Substitutions in an antibody Fv against a DUF3168 protein

The target is a DUF3168 domain-containing protein from Alphaproteobacteria. The site spans its N-terminal helix, several strands and the adjoining loops.

Target sequence: MQIVTQILQLAGPRAEFLRHSERPWSSATFAGARHTVALTFQGNEAIEAGEQFIEALADHEFVIPGHLVADAALRGSDHVNGAPPRLSVEIEILLLDDI

Starting antibody Fv: VH: EVQLVESGGGLVQPGGSLRLSCAASGFTDDFYYDNWVRQAPGKGLEWVGEIASKVSSGTTHYAESVKGRFTISRDDSKNSLYLQMNSLKTEDTAVYYCARKGLTSEVPDEEDLTLDPWGQGTTVTVSS VL: DIVMTQTPLSLSVTPGQPASISCKSSQSLENNPINSFVNWVLQKPGQSPQRLIYEVSNRFSGVPDRFSGSGSGTDFTLKISRVEAEDVGVYYCMQLLSPITFGQGTKLEIK

Predicted starting complex, target first:
Amino acid sequence: MQIVTQILQLAGPRAEFLRHSERPWSSATFAGARHTVALTFQGNEAIEAGEQFIEALADHEFVIPGHLVADAALRGSDHVNGAPPRLSVEIEILLLDDI
Amino acid sequence: EVQLVESGGGLVQPGGSLRLSCAASGFTDDFYYDNWVRQAPGKGLEWVGEIASKVSSGTTHYAESVKGRFTISRDDSKNSLYLQMNSLKTEDTAVYYCARKGLTSEVPDEEDLTLDPWGQGTTVTVSS
Amino acid sequence: DIVMTQTPLSLSVTPGQPASISCKSSQSLENNPINSFVNWVLQKPGQSPQRLIYEVSNRFSGVPDRFSGSGSGTDFTLKISRVEAEDVGVYYCMQLLSPITFGQGTKLEIK
Repeated sequence: MQIVTQILQLAGPRAEFLRHSERPWSSATFAGARHTVALTFQGNEAIEAGEQFIEALADHEFVIPGHLVADAALRGSDHVNGAPPRLSVEIEILLLDDI
Repeated sequence: EVQLVESGGGLVQPGGSLRLSCAASGFTDDFYYDNWVRQAPGKGLEWVGEIASKVSSGTTHYAESVKGRFTISRDDSKNSLYLQMNSLKTEDTAVYYCARKGLTSEVPDEEDLTLDPWGQGTTVTVSS
Repeated sequence: DIVMTQTPLSLSVTPGQPASISCKSSQSLENNPINSFVNWVLQKPGQSPQRLIYEVSNRFSGVPDRFSGSGSGTDFTLKISRVEAEDVGVYYCMQLLSPITFGQGTKLEIK
């Protein structure tokens, strides 16, 4: 859950969390999990914050004791018209166990 | 498993004040929104307001019908949620529930947004 | 706010017969590719709401398999394949984006 905390901190107070899932991941050398996190941003100000979050994601340095964040990327996004409008995003994080 | 228990309901006159408490027990993660939901006699469920957990932002939101009169707060050291109700009206007469919106793990390795658990409710009656 | 509209508001069913309750939102609840966050609860007489369905179609643990949820976009349905006496009460749909909004409720009675 530390990765979800840091994601929400980066996304800011206008983000609302929707879902988290993980699936095991391994290679010959490393083991860990791929985490999928879904967030939504409702309203024009929140959508701006969501767009800034997406831009910041690739360059952000996550520090999670006992783990290495090998990748953090936008998996998809959806802009839904309405009153209020909303931006929903799904991100994927590869979290490796650090021996 | 999280359990929620409301308390503090009672009889109060119009214009009066009352403070409701919701005590949480059991293990939970840090990502949730606690909600007050009320139900007037014979009526449906009405959302009153929410407070995000400290990790999720700590911000509050209120229904228009209670904005300016009701205040939601949280005491993390007591694992408790509060609803301060001021300038009460007869229309505020209801059973008040607390309910947690958060990630629930019904299947392994997946957590989904749900509104669970609900407390048993506490009754507020605003009458002369 | 996203308005949730339930139909019917009242339903009288012979035991063993199916029941179907509709819930319609005022705007799309899709978050492609992420599913919609529509929940259903049952409030039995004199009790607080109890959980039935999350994320449109998933039953909570302990909920009988005669309950099923479906839908997408703006249209969502709760079905009970064979109504039993213990199913009496008021059913609410809700959507969980802030602020949470509830349908008006559907009172299920045994005929």

Structures and changes in binding alike are computed predictions, not laboratory measurements. Numbering runs sequentially along each chain. Binder residues are labelled heavy or light, and unlabelled residues belong to the target. Each step modifies, and is compared with, the template, meaning the best design so far.

The first step is heavy F31E, in CDR-H1. The phenylalanine nestles among Met1, Phe17 and the helix residues Val4, Thr5 and Leu8. Per the model, the substitution probably impairs recognition severely. No reliable pose emerges, but a carboxylate is presumably costly to bury in such a nonpolar patch.

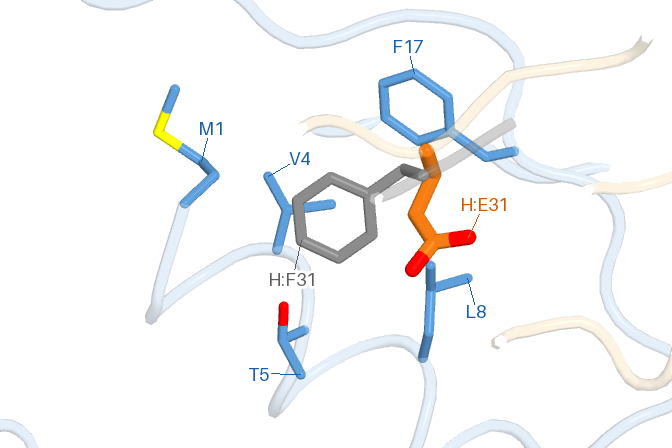
Heavy F31E near Met1, Val4, Thr5, Leu8 and Phe17, with the old side chain gray, the new one orange and target residues blue. In every panel, a dashed line is a polar contact in that particular model; a bond that most other predictions lack is treated as absent in the text.

In the same loop, heavy D29W replaces an aspartate that only grazes Met1. The prediction is roughly affinity-neutral, so the template stays. Tryptophan rests against Met1, a gain perhaps offset by lost packing on Glu16 and Glu90.

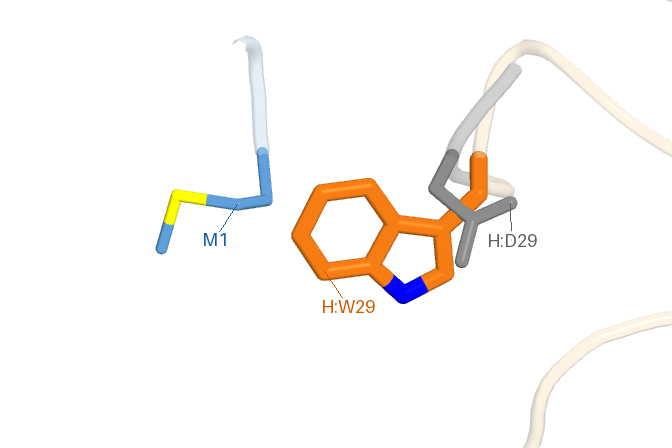
Heavy D29W beside target Met1.

Heavy L103W alters a CDR-H3 leucine that lies against Phe17. The binder's predicted grip loosens. Tryptophan touches Phe17 and Leu18 and hydrogen-bonds to the Leu18 backbone, but heavy Leu113 loses its own backbone bond there. The bulky ring may disrupt a pairing worth more than its new contacts.

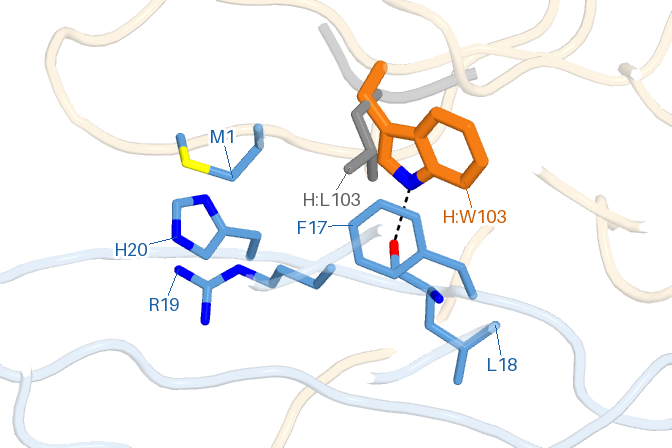
Heavy L103W with target Phe17, Leu18, Arg19 and His20.

Light I34V shortens a CDR-L1 side chain that contacts Ala38 and Glu90. The model suggests that recognition stays about the same. Valine makes no lasting contact, while light Pro33 takes over against Glu90, so the isoleucine's packing seems dispensable.

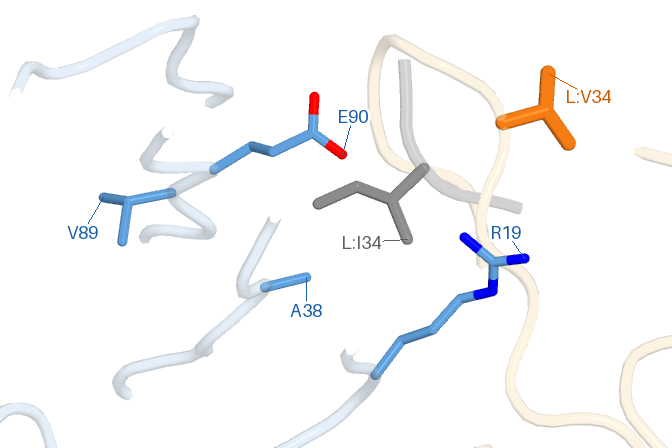
Light I34V with target Arg19, Ala38, Val89 and Glu90.

In CDR-H2, heavy S56L replaces a serine that scarcely reaches Leu8 and Phe17. It is predicted to enhance affinity, and the variant becomes the template. Leucine settles against Leu8, probably extending the hydrophobic cover that heavy Phe31 gives the helix.

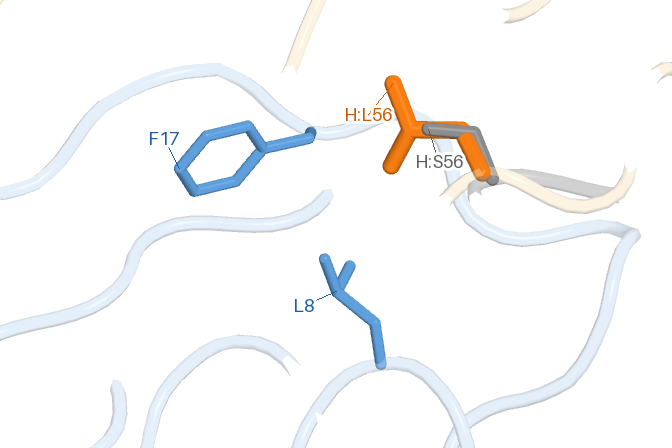
Heavy S56L beside target Leu8 and Phe17.

Heavy F31Y adds a hydroxyl to the ring that now contacts Val4, Leu8 and Phe17. The modelled grip stays much as it was, and phenylalanine is retained. Tyrosine keeps those contacts, touches Met1 and hydrogen-bonds to Thr5 and the Met1 backbone. Set beside the glutamate result, this suggests that the ring's packing is what counts.

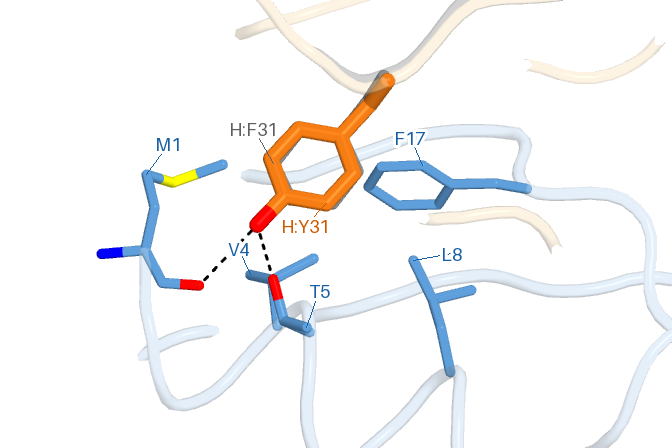
Heavy F31Y among target Met1, Val4, Thr5, Leu8 and Phe17.

Light S28G removes the side chain of a CDR-L1 serine whose backbone hydrogen-bonds to Arg86. Per the model, recognition is probably left intact. Glycine makes the same bond, which evidently needs no side chain.

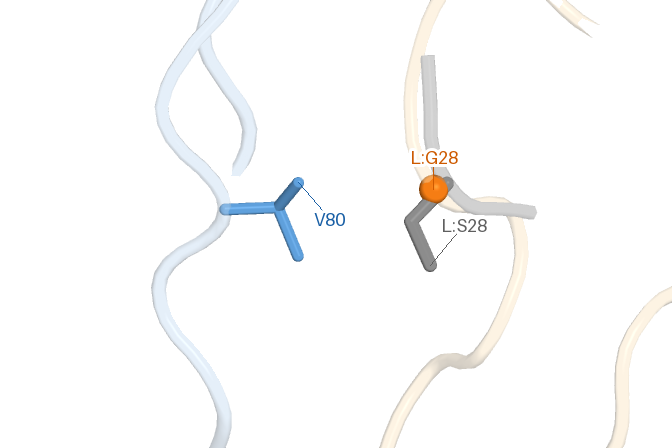
Light S28G near target Val80.

In CDR-H3, heavy D109G replaces an aspartate paired backbone to backbone with Glu22. The substitution is computed to be affinity-enhancing and joins the template. Glycine preserves the pairing, and heavy Glu110 gains a salt bridge to Arg23. The aspartate lies near the Glu22 carboxylate in the starting design, so relief of repulsion is a plausible reason.

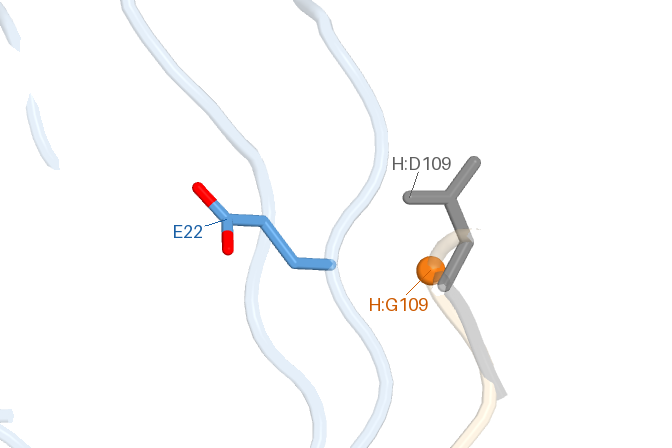
Heavy D109G beside target Glu22.

Light N31S alters a CDR-L1 asparagine that hydrogen-bonds to Arg86 and Ser88. The expected grip hardly changes, and the template stands. Serine keeps the Ser88 bond and touches Asp78, while bonds to Arg86 from this position and light Glu30 disappear. This part of the interface appears to tolerate rearrangement.

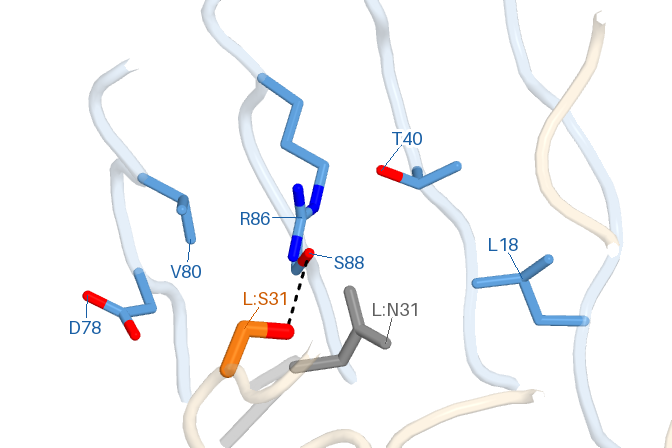
Light N31S with target Asp78, Arg86 and Ser88.

Heavy L113Y replaces a CDR-H3 leucine that both leans on Leu18 and pairs with its backbone. According to the model, this probably impairs recognition. Tyrosine contacts Phe17 and Leu18 but gives up the backbone bond. As at heavy position 103, a larger ring seems to come at the expense of main-chain pairing.

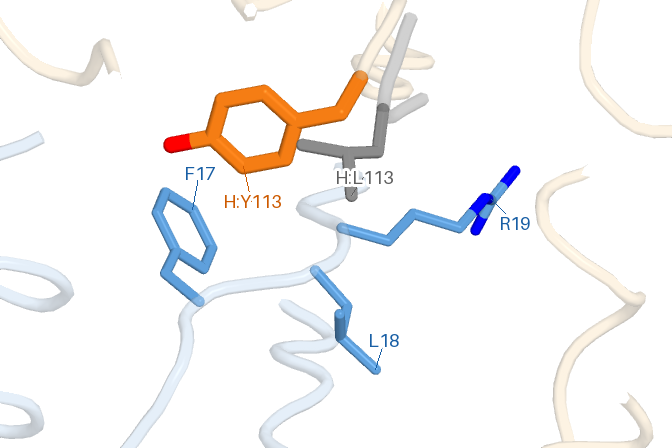
Heavy L113Y with target Phe17, Leu18 and Arg19.

The next step combines heavy D112I and light L97K. The CDR-H3 aspartate forms a salt bridge with Arg19, and the CDR-L3 leucine lies along Arg86. The pair is predicted to reduce affinity sharply. Isoleucine touches Arg19 but cannot pair with its charge, while lysine contacts Leu18 and brings a positive charge near Arg86. Heavy Leu113 also loses its backbone bond. Both substitutions look ill suited to the arginines, but their effects cannot be separated.

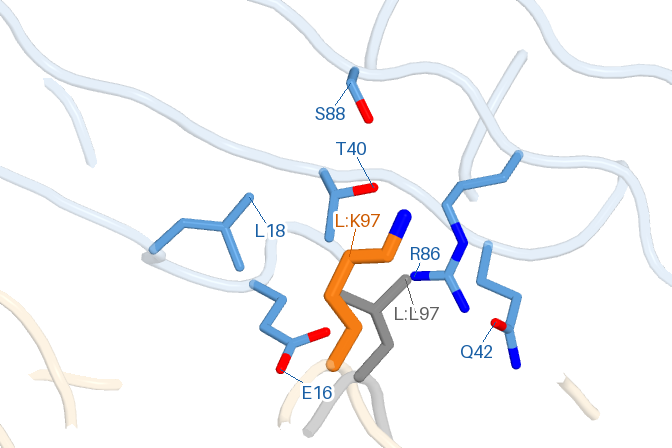
Light L97K with target Leu18, Gln42, Arg86 and Ser88.

Light S98Y alters a CDR-L3 serine whose backbone hydrogen-bonds to Glu16 and Gln42. The computed grip weakens. Tyrosine keeps both bonds, and although heavy Glu110 loses its bridge to Arg23, the local contacts do not explain the decline.

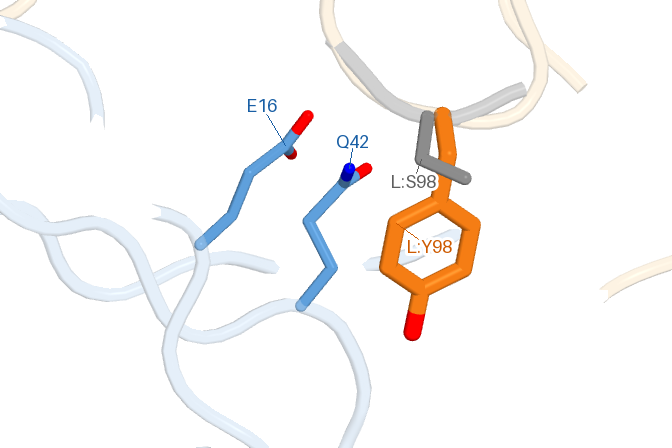
Light S98Y beside target Glu16 and Gln42.

Heavy Y33N replaces a CDR-H1 tyrosine that rests on Glu16 and hydrogen-bonds to the Phe17 backbone. The model indicates that recognition is probably preserved, and the template is unchanged. Asparagine finds no stable partner, and the salt bridge from heavy Lys101 to Glu16 also disappears. The contacts leave unclear why these losses cost so little.

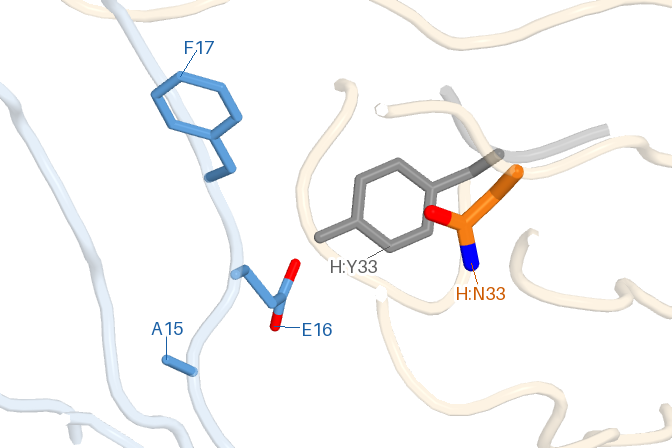
Heavy Y33N with target Ala15, Glu16 and Phe17.

Heavy E111Y and light S98T come together. The CDR-H3 glutamate meets His20 through backbone pairing, a further hydrogen bond and packing, while the serine's backbone bonds to Glu16 and Gln42. The combination is predicted to be affinity-enhancing, and both enter the template. Tyrosine keeps the pairing and packing at His20, though not the further bond. Threonine retains its backbone bonds and adds a hydrogen bond to Glu16, and light Asp1 pairs with the Ala83 backbone. An aromatic neighbour for His20, the added Glu16 bond, or both could be responsible.

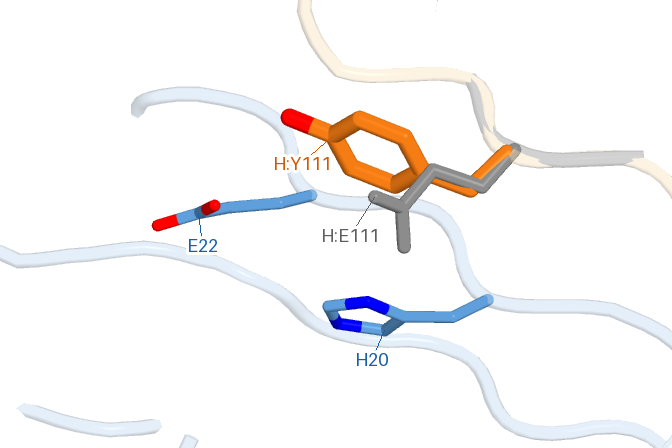
Heavy E111Y beside target His20 and Glu22.

Heavy K101R exchanges the CDR-H3 lysine bridged to Glu16 for another positive residue. The predicted grip loosens greatly. Arginine bonds to the Leu18 backbone instead. CDR-H3 gains contacts at His20 and Ser21, while heavy Phe31 and heavy Leu56 leave Leu8 and heavy Ser57 leaves Pro13. Charge alone seems insufficient, perhaps because the broader guanidinium group shifts how the binder sits.

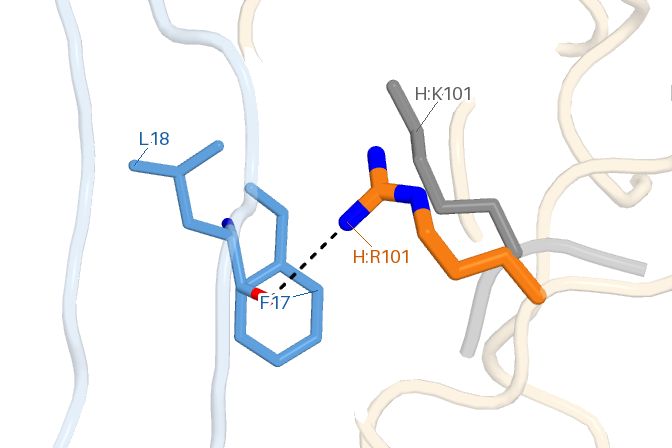
Heavy K101R near target Phe17 and Leu18, with the old binder laid onto the new pose.

Heavy K101L puts a nonpolar side chain in place of the same partner of Glu16. Per the model, recognition probably suffers badly. The variant cannot be placed with confidence. Together with the arginine result, this suggests that the position needs both the charge and the slender shape of lysine.

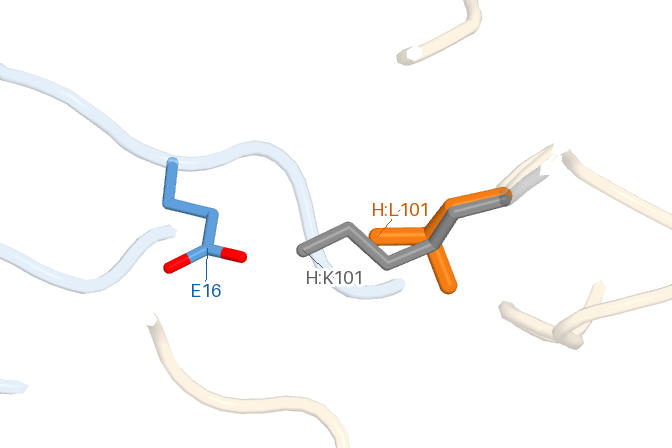
Heavy K101L near target Glu16, with the variant laid onto the earlier design's pose.

Heavy G109N gives a side chain to the glycine paired with the Glu22 backbone. It is computed to be about affinity-neutral, so glycine stays. Asparagine maintains the pairing and also rests against Glu22. Since it resembles aspartate in size, the earlier gain here probably owes more to removing charge than to glycine's flexibility.

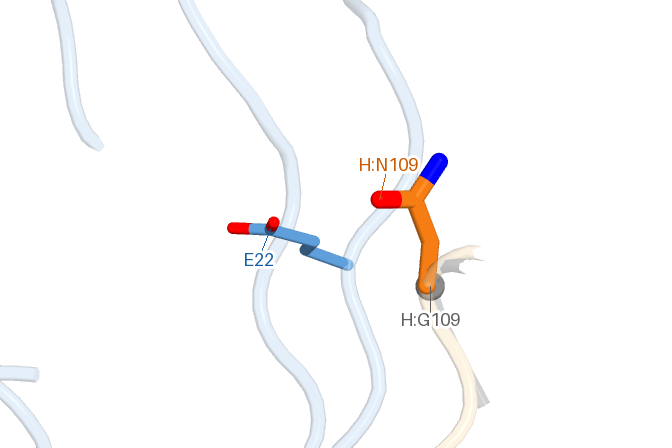
Heavy G109N beside target Glu22.

The best design overall carries heavy S56L, heavy D109G, heavy E111Y and light S98T. It ranks far above the start in predicted binding, with a confidently modelled interface.

Its sequence: VH: EVQLVESGGGLVQPGGSLRLSCAASGFTDDFYYDNWVRQAPGKGLEWVGEIASKVLSGTTHYAESVKGRFTISRDDSKNSLYLQMNSLKTEDTAVYYCARKGLTSEVPGEYDLTLDPWGQGTTVTVSS VL: DIVMTQTPLSLSVTPGQPASISCKSSQSLENNPINSFVNWVLQKPGQSPQRLIYEVSNRFSGVPDRFSGSGSGTDFTLKISRVEAEDVGVYYCMQLLTPITFGQGTKLEIK

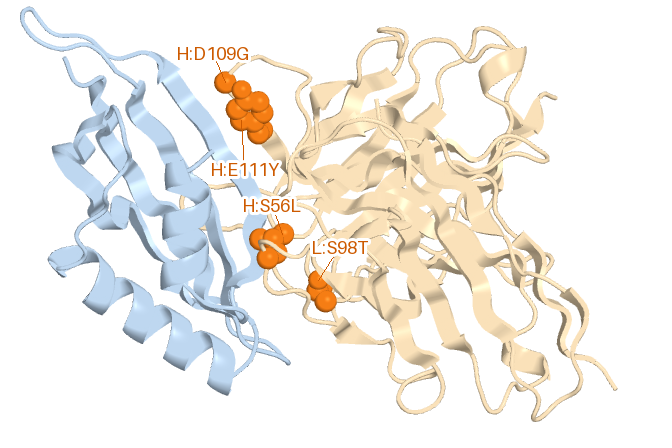
The whole final complex, with the target pale blue, the binder pale orange and side chains that differ from the start as orange spheres.

Against this target, the predictions favor hydrophobic cover for Val4, Leu8 and Phe17, supplied by phenylalanine or tyrosine at heavy 31 and leucine at heavy 56. They strongly favor lysine at heavy 101, facing Glu16. They also favor a CDR-H3 whose backbone pairs with Glu22, His20 and Leu18 through heavy 109, 111 and 113, with an uncharged residue at heavy 109 and leucines at heavy 103 and 113. Tyrosine at heavy 111 with threonine at light 98 is supported only as a pair, as is keeping heavy Asp112 with light Leu97. Heavy 29 and 33 and light 28, 31 and 34 tolerate the substitutions tried.

The predictions argue against acidic residues in the hydrophobic patch or beside Glu22, arginine or leucine at heavy 101, and large aromatics at heavy 103, heavy 113 or light 98. Extra side-chain contacts appear a poor trade whenever they cost the backbone pairing with Leu18.